Target, an SH3b domain-containing protein from the Bacillus cereus group: MLKRKMSVFVLSFLTLAATFFPSGHAAFADGPGYYTVMSNGEYVNMRSGPSTRYGIMLAYKPGSFLYVDCYKHGAYITGYYGTSNIWNHVYDPNLNTYGYISDTYMYTGSSSPVVPMCHSDR

Starting antibody Fv: VH: DVQLQESGPGLVKPSQSLSLTCSVTGYSIDDQILWNWIRQFPGNKLEWMGYILSPDEIDYNPSLKNRVSITRDTSKNQFFLKLNSVTAEDTARYYCTRFYTASSYWGQGTLVTVSA VL: DIVMTQSQKFMSTSVGDRVSITCKASQNVEKYLAWYQQKPGQSPKLLIYSATKKHTGVPDRFTGSGSGTDFTLTINNMKSEDLADYFCQQYHMDPRTFGAGTKLELK

Backbone model:
């Protein structure tokens, strides 16, 4: 997981030139922005909170791009990128709604958070 | 557009199993949408029973104490409710719904009466 | 389980009134709350999701407000076709739970 995220991060120079690069990591800098959902083909759940106790609102195909603004710690999930308790707060503009996706299913180029921690009022 | 229709026996004897079918048209149930069963008791109380999410993710209301199972058949575009060991307290109108950030599509509901 | 309380079971109203229906959650549900309308003999219909967002086709006179534990559905300029049962539902935590409903009646 870590090597793969780091490898893609190193190749980020090509992201501006490559229209078909599957990474939603726009960016030559970390922070809030669009990131890619990744899995082994399974759909990835968006939940109303940072654990499996919180209700699923819908699920996303791998390759989906979602806006990530902040993260929280929550339940440990083992997913595509390994095991983590980091959950990204995501926005779906088509639904005009927010939810949480485990970072283990998000291609961020880092095993560490790439967005600020969400405010405590969350 | 998207339509849901419940079907199944309207009368079930106590201790038997209730089996219902939700037939879906205008949308494939083999998409990552929560396909739910919700029932409405006499007196209008609504109870969420559970959902099936494609693929193979299923969750149930713990209040049903493992009596409930939800399955699907994507080739027929149908999903199913089975409720075991029914009693008179299971008499209700049973709805199937599509949950996509809220239950925006509901079937017409089917009344199931549990009586000797 | 999160208990959703609609404290008024019945509300008497007149056409043209502003009506406010309340819903209180026993725990913080943030904005993961929906409102449904159910007319006699019909299935529930979605009005509001995410506490404040109108579902497609819902008239402008319906508004949702609140977050956390206290929520309100407001009907401005009440019409006779608005006579129905109204339910709130939280979808923050499973099991998803509904309020017991508020029935609008004519005075």
């Amino acid at each position: 997981m870590l090597k793969r995220k780091m490898s893609v991060f190193v190749l980020s120079f090509l992201t501006l030139a490559a229209t078909f690069f599957p990474s939603g990591h726009a960016a030559f800098a970390d922070g809030p922005g669009y990131y890619t959902v990744m899995s082994n083909g399974e759909y990835v759940n968006m939940r109303s909170g940072p654990s499996t106790r919180y209700g699923i609102m819908l699920a996303y195909k791998p390759g989906s791009f979602l806006y990530v603004d902040c993260y929280k710690h929550g339940a440990y999930i083992t997913g595509y990128y390994g095991t983590s308790n980091i959950w990204n707060h995501v926005y779906d503009p088509n639904l005009n709604t927010y939810g949480y996706i485990s970072d283990t299913y998000m291609y961020t180029g880092s095993s560490s958070p790439v967005v600020p921690m969400c405010h405590s009022d969350r | 557009d998207v339509q849901l229709q419940e079907s199944g026996p309207g009368l079930v004897k106590p201790s038997q199993s209730l089996s219902l079918t939700c037939s879906v048209t205008g949308y494939s149930i083999d998409d990552q949408i929560l396909w739910n069963w919700i029932r409405q008791f006499p007196g209008n109380k609504l109870e969420w029973m559970g959902y099936i999410l494609s693929p193979d993710e299923i969750d149930y209301n713990p209040s049903l104490k493992n009596r409930v199972s939800i399955t699907r058949d994507t080739s027929k575009n149908q999903f199913f409710l089975k409720l075991n060991s029914v009693t008179a307290e299971d008499t209700a109108r049973y709805y199937c719904t599509r949950f996509y950030t809220a239950s925006s599509y509901w079937g017409q509901g089917t009344l199931v009466t549990v009586s000797a | 389980d999160i208990v959703m309380t609609q404290s008024q079971k019945f509300m008497s109203t007149s056409v043209g009134d502003r009506v406010s229906i309340t819903c209180k959650a026993s725990q913080n549900v943030e904005k993961y709350l929906a409102w449904y309308q159910q007319k006699p003999g019909q299935s529930p219909k979605l009005l509001i999701y995410s506490a404040t967002k109108k579902h497609t086709g819902v008239p402008d006179r319906f508004t949702g407000s609140g977050s956390g534990t206290d929520f309100t559905l407001t009907i401005n300029n009440m019409k006779s076709e608005d006579l129905a049962d109204y339910f709130c539902q939280q979808y923050h935590m499973d099991p998803r739970t509904f309020g017991a409903g508020t029935k609008l009646e004519l005075k």

Binder residues are marked HC (heavy chain) or LC (light chain), and unmarked residues are the target's. Numbering is sequential along each chain. All structures and binding outcomes here are predictions, with no experiment behind them.

The site centres on the stretch from Tyr54 to Ala59, which passes from loop into strand and offers both backbone hydrogen bonds and nonpolar side chains. Around it lie Tyr43, Asn45, Ser48 and residues 95 to 98. Each variant is made from the best design so far, the reference, and compared with it.

We begin with LC R96W, in CDR-L3, where the arginine hydrogen-bonds to the backbone of Ile56. With this replacement, affinity will probably decrease sharply. The variant has no reliable modelled pose, but a bulky indole plausibly cannot reach the backbone as the slender arginine does.

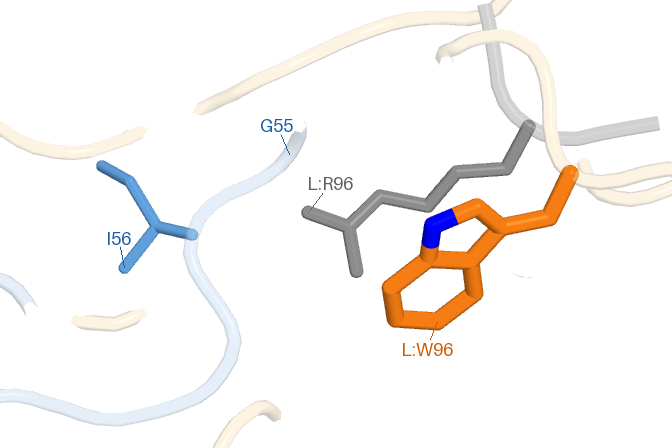
LC R96W near Gly55 and Ile56, with the old side chain gray, the new one orange and target residues blue. The close-ups each come from a single predicted structure, whose polar contacts are dashed; the text goes by what most predictions agree on, which may be fewer bonds.

HC I33Y changes a CDR-H1 residue with no lasting hold on the target. Predicted binding improves greatly, and this variant becomes the reference. The tyrosine makes no lasting contact either, but neighbouring HC Gln32 gains a side-chain hydrogen bond to the Ala59 backbone, while HC Glu57 loses its bond to Asn45. The benefit is probably indirect, through the shape of the loop.

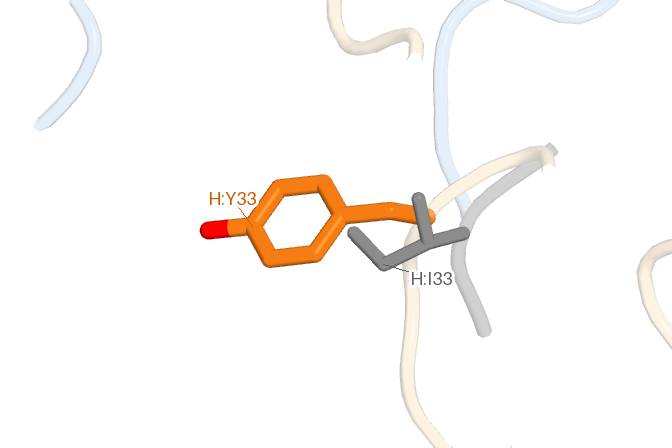
HC I33Y, with no target residue near enough to draw.

HC F99L and LC Y91R replace CDR3 aromatics that both rest against Met57. The variant is expected to bind as before, so the reference stays. The leucine loses contact, the arginine only grazes Ser48 and Met57, and HC Tyr33 now meets Leu58, which may compensate.

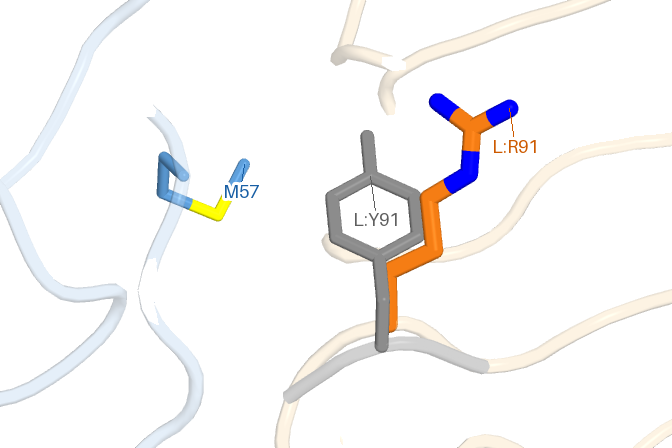
LC Y91R beside Met57.

HC Y100L comes with LC K53N. The CDR-H3 tyrosine lies against Leu95, and the CDR-L2 lysine leans on Asn96, bonding to its side chain and backbone. Predicted affinity stays level, and neither replacement is kept. The leucine reaches Leu58 and Leu95, while the asparagine retains only the backbone bond. An aliphatic side chain seems adequate for this leucine patch.

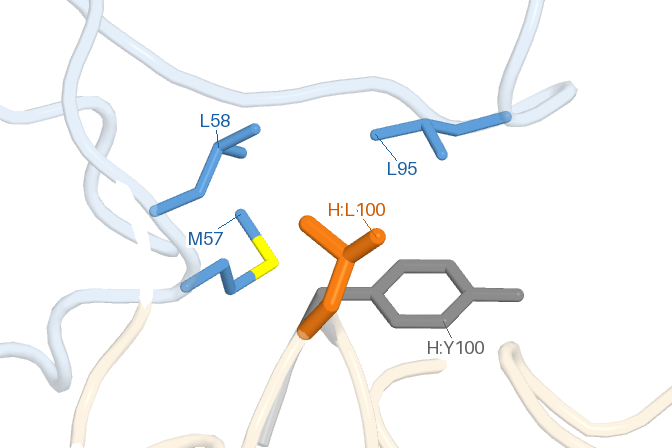
HC Y100L with Met57, Leu58 and Leu95.

LC M93E and LC D94E alter CDR-L3, where the methionine covers Arg53 and Tyr54 and the aspartate brushes Arg53 and Gly55. Computed affinity stands below that of the reference. The glutamates touch Tyr54 and Gly55 without forming a salt bridge to Arg53, and LC Tyr32 and LC His92 lose bonds to Ser48. The loop may sit less well, though either replacement could be responsible.

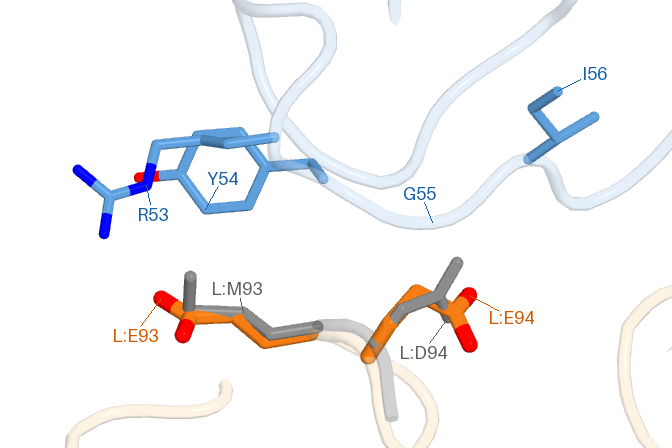
LC M93E and LC D94E beside Arg53, Tyr54, Gly55 and Ile56.

HC P55G replaces a CDR-H2 proline that stands clear of the target. The variant is predicted to perform better and becomes the reference. Glycine adds no contact itself, but HC Ser54 now meets Tyr43 and HC Glu57 regains its bond to Asn45, while the loop gives up some packing against Ile56 and Ala59. A freer backbone probably lets it settle differently.

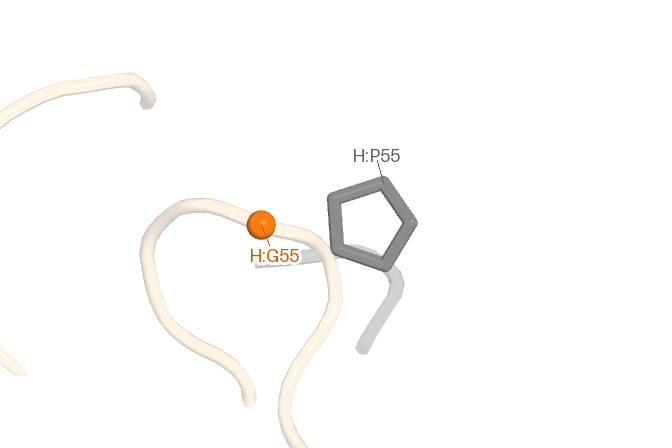
HC P55G, with the old binder laid onto the new pose and no target residue near enough to draw.

HC F99W enlarges a ring that rests against Met57. Affinity will probably decrease, so phenylalanine stays. Tryptophan still reaches Met57, and LC Glu30 gains a salt bridge to Lys72, but HC Tyr100 leaves Leu58 and LC His92 loses side-chain contact with Ser48. Since leucine was tolerated here in a paired variant, excess bulk is the likely problem.

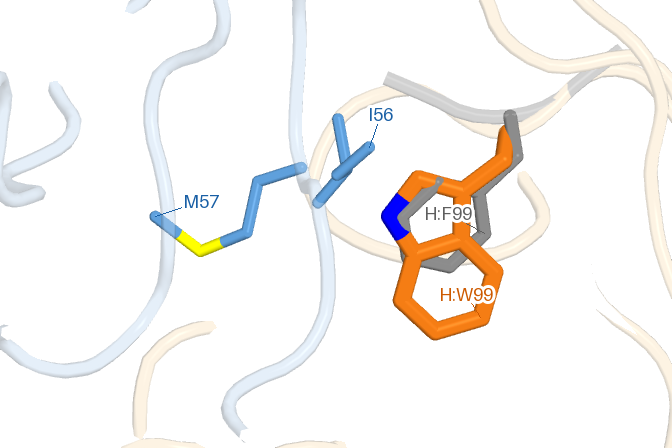
HC F99W beside Ile56 and Met57.

HC D30Y and LC Y32W change both CDR1 loops, where the aspartate skims Tyr43 and the tyrosine lies against Ser48 and Met57. Modelled binding deteriorates. HC Tyr30 still only skims Tyr43. The tryptophan keeps the old contacts and bonds to the Ser48 backbone, but LC Tyr91 leaves Met57 and LC Lys53 loosens from Asn96. The larger ring may displace its neighbours, although its effect is not isolated.

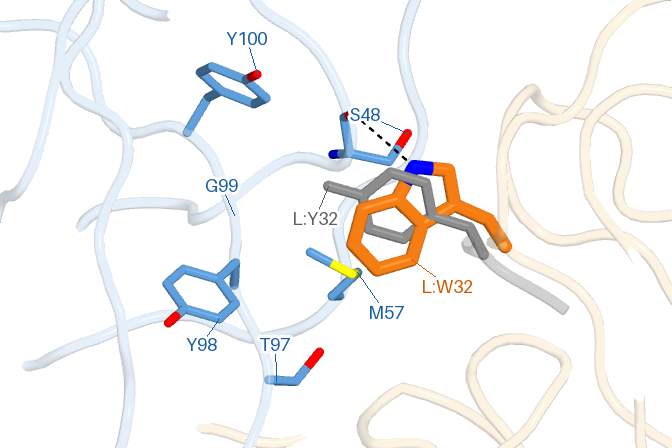
LC Y32W among Ser48, Met57 and target residues 97 to 100.

HC Q32N shortens a glutamine that touches Tyr43 and Leu58 and bonds to the Ala59 backbone through both its main chain and its side chain. The variant is expected to bind far less readily. Asparagine keeps the main-chain bond and touches Tyr43 and Ala59, but the side-chain bond and Leu58 contact vanish, as does a bond from HC Asp31 to Tyr43. One methylene fewer apparently leaves the amide out of reach.

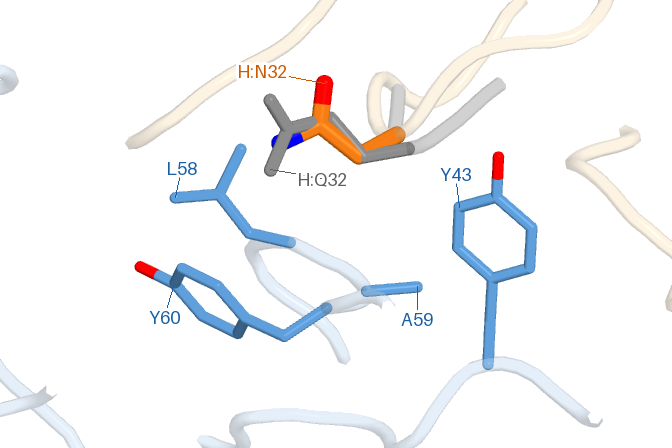
HC Q32N with Tyr43, Leu58, Ala59 and Tyr60.

HC S54A is paired with LC E30Y. The serine touches Tyr43, while the CDR-L1 glutamate only brushes Ser48 and Arg122. Predicted affinity rises, and both replacements enter the reference. Alanine keeps the Tyr43 contact, and the tyrosine lies against Asp121 and Arg122 at the target's C terminus. HC Tyr51 gains contact with Ile56, and LC Tyr91 bonds to Ser48 as the LC His92 side chain shifts. The ring's broader surface may help, but the credit belongs to the pair.

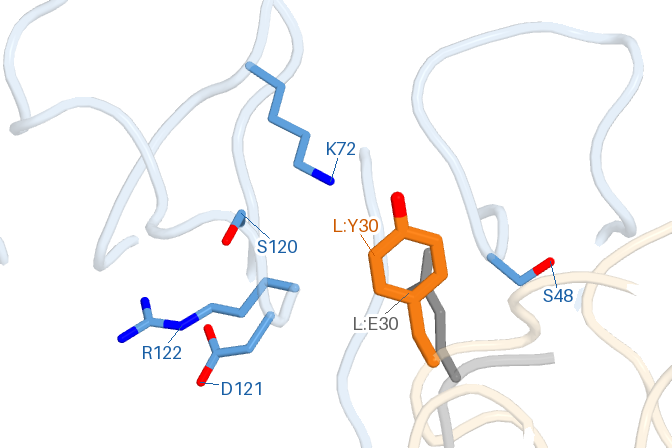
LC E30Y near Ser48, Lys72, Ser120, Asp121 and Arg122.

HC Q32Y and HC L53T replace the glutamine that holds Leu58 and Ala59 and a CDR-H2 leucine in faint contact with Asn45, Ile56 and Ala59. Computed affinity stands far below that of the reference. The tyrosine spreads over Leu58, Ala59 and Leu95, and the threonine meets Ile56. This extra packing apparently cannot make up for the lost side-chain bond to Ala59.

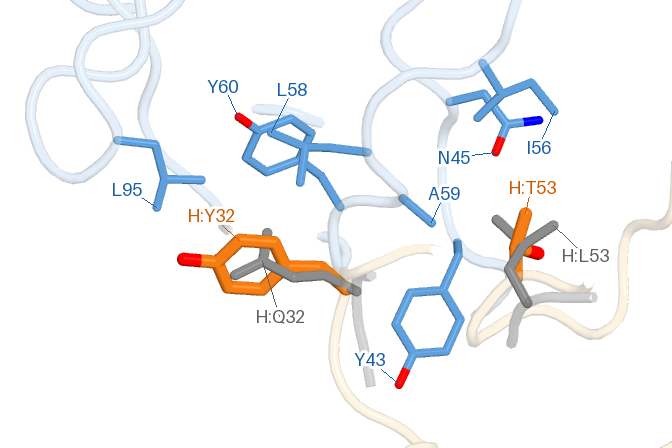
HC Q32Y and HC L53T with Tyr43, Asn45, Ile56, Leu58, Ala59 and Leu95.

HC Q32Y alone replaces the same glutamine at Leu58 and Ala59. It is predicted to perform far worse than the reference, so it needs no second replacement to do harm. Tyrosine preserves the Leu58 contact and the main-chain bond. Like asparagine, it lacks the side-chain bond to Ala59, which points to that bond as the feature that matters.

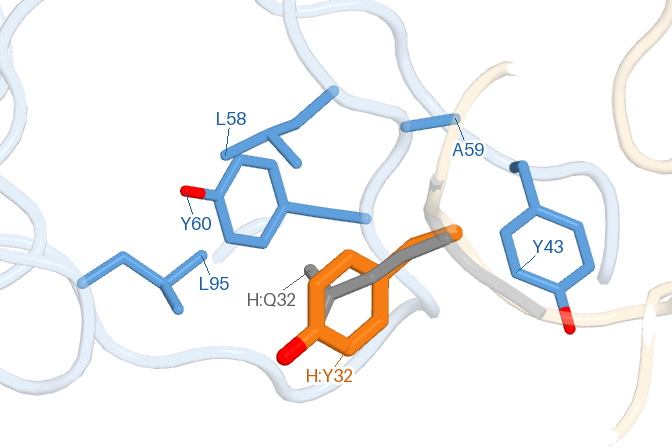
HC Q32Y with Tyr43, Leu58, Ala59, Tyr60 and Leu95.

LC Y32H puts a smaller, more polar ring in place of the tyrosine at Ser48 and Met57. Affinity will probably decrease. Histidine touches the same residues, but LC Tyr91 and LC His92 each lose a hydrogen bond involving Ser48. Taken with the tryptophan variant, this suggests that tyrosine has the size needed to keep nearby CDR-L3 in position.

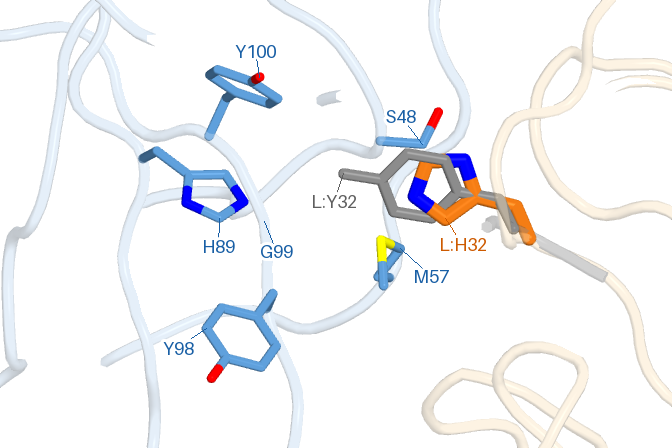
LC Y32H near Ser48, Met57, His89 and target residues 98 to 100.

LC Y49T and LC M93W replace a framework tyrosine bonded to Asn96 and the methionine against Tyr54. Predicted binding weakens. Threonine falls short of the target, while tryptophan simply keeps the Tyr54 contact. New heavy-chain contacts with Met57 and Thr97 do not rescue the variant. The lost Asn96 bond is a plausible cause, though the indole may contribute.

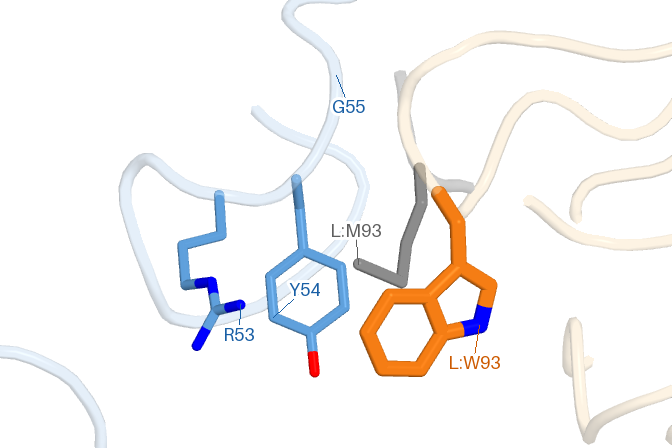
LC M93W beside Arg53, Tyr54 and Gly55.

LC H92N and LC M93F change neighbours that both touch Tyr54, with the histidine also bonded to Ser48 and Gly55. The variant is expected to bind less readily. Asparagine keeps similar contacts and phenylalanine adds Arg53, so local contacts explain little. Farther off, LC Tyr49 loses its bond to Asn96 and LC Tyr91 its bond to Ser48, perhaps reflecting a small shift of the light chain.

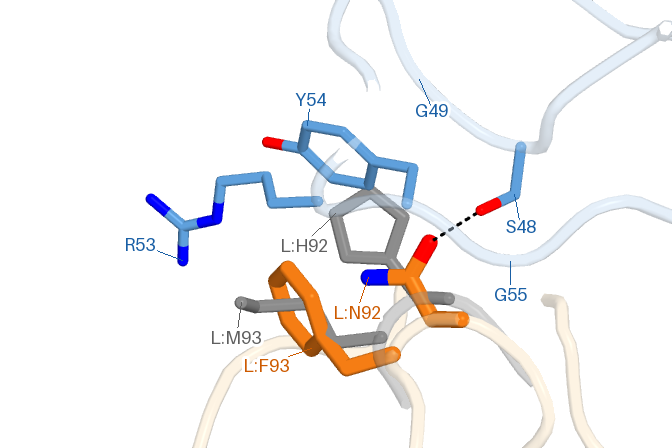
LC H92N and LC M93F with Ser48, Gly49, Arg53, Tyr54 and Gly55.

HC D59Y replaces a CDR-H2 aspartate that makes no persistent contact. Predicted affinity stays level, and the reference is unchanged. The tyrosine reaches Ile56, but HC Leu34 and HC Tyr51 already cover that residue, so further packing may add little.

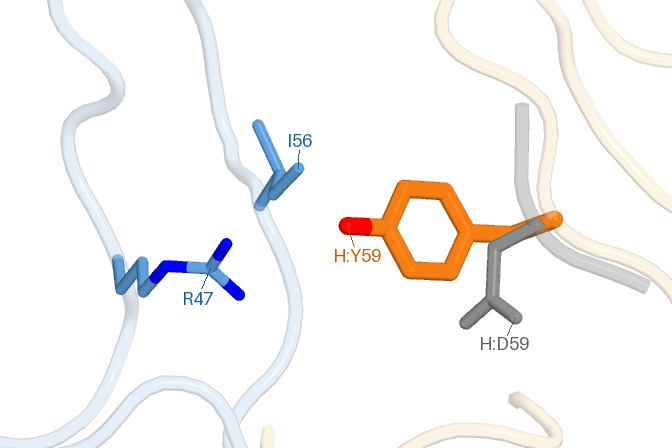
HC D59Y near Arg47 and Ile56.

HC L53F and LC Y91R replace the leucine that skims Asn45, Ile56 and Ala59 and the tyrosine that holds Ser48 and Met57. Computed affinity stands far below that of the reference. No dependable pose emerges, so contacts cannot explain the result. Crowding by phenylalanine is one possibility, since LC Y91R was tolerated earlier, but that was with a different partner and reference.

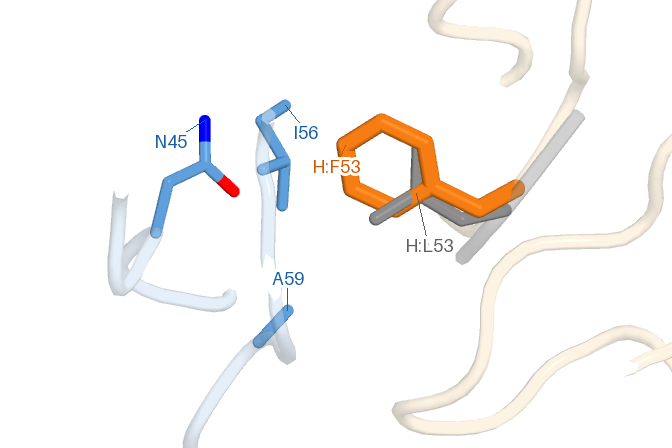
HC L53F near Asn45, Ile56 and Ala59.

The best design overall carries HC I33Y, HC S54A, HC P55G and LC E30Y. It has a confidently modelled interface and is predicted to bind far better than the start.

Final design: VH: DVQLQESGPGLVKPSQSLSLTCSVTGYSIDDQYLWNWIRQFPGNKLEWMGYILAGDEIDYNPSLKNRVSITRDTSKNQFFLKLNSVTAEDTARYYCTRFYTASSYWGQGTLVTVSA VL: DIVMTQSQKFMSTSVGDRVSITCKASQNVYKYLAWYQQKPGQSPKLLIYSATKKHTGVPDRFTGSGSGTDFTLTINNMKSEDLADYFCQQYHMDPRTFGAGTKLELK

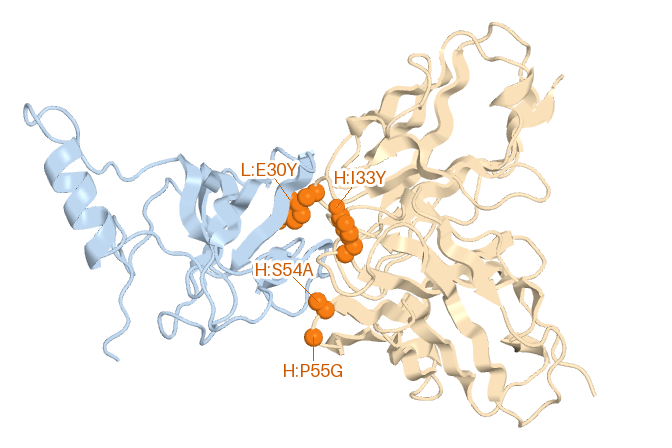
The final complex, with the target pale blue, the binder pale orange and side chains that differ from the start as orange spheres.

For this target, the predictions favor side chains that reach its exposed backbone: glutamine at HC 32 for Ala59 and arginine at LC 96 for Ile56. They favor keeping the nonpolar cover on Ile56, Met57 and Leu58, with phenylalanine at HC 99 and tyrosine at LC 32, while HC 100 appears to accept tyrosine or leucine. On less direct evidence, they also favor keeping LC Tyr49 at Asn96, and LC His92 and LC Met93 around Ser48 and Tyr54.

The predicted gains come from the margins: tyrosine at HC 33 and glycine at HC 55, which probably adjust their loops, and alanine at HC 54 together with tyrosine at LC 30. The predictions argue against tryptophan in the central contacts, added acidic bulk in CDR-L3, and any trade of a well-placed hydrogen bond to the target's backbone for extra packing.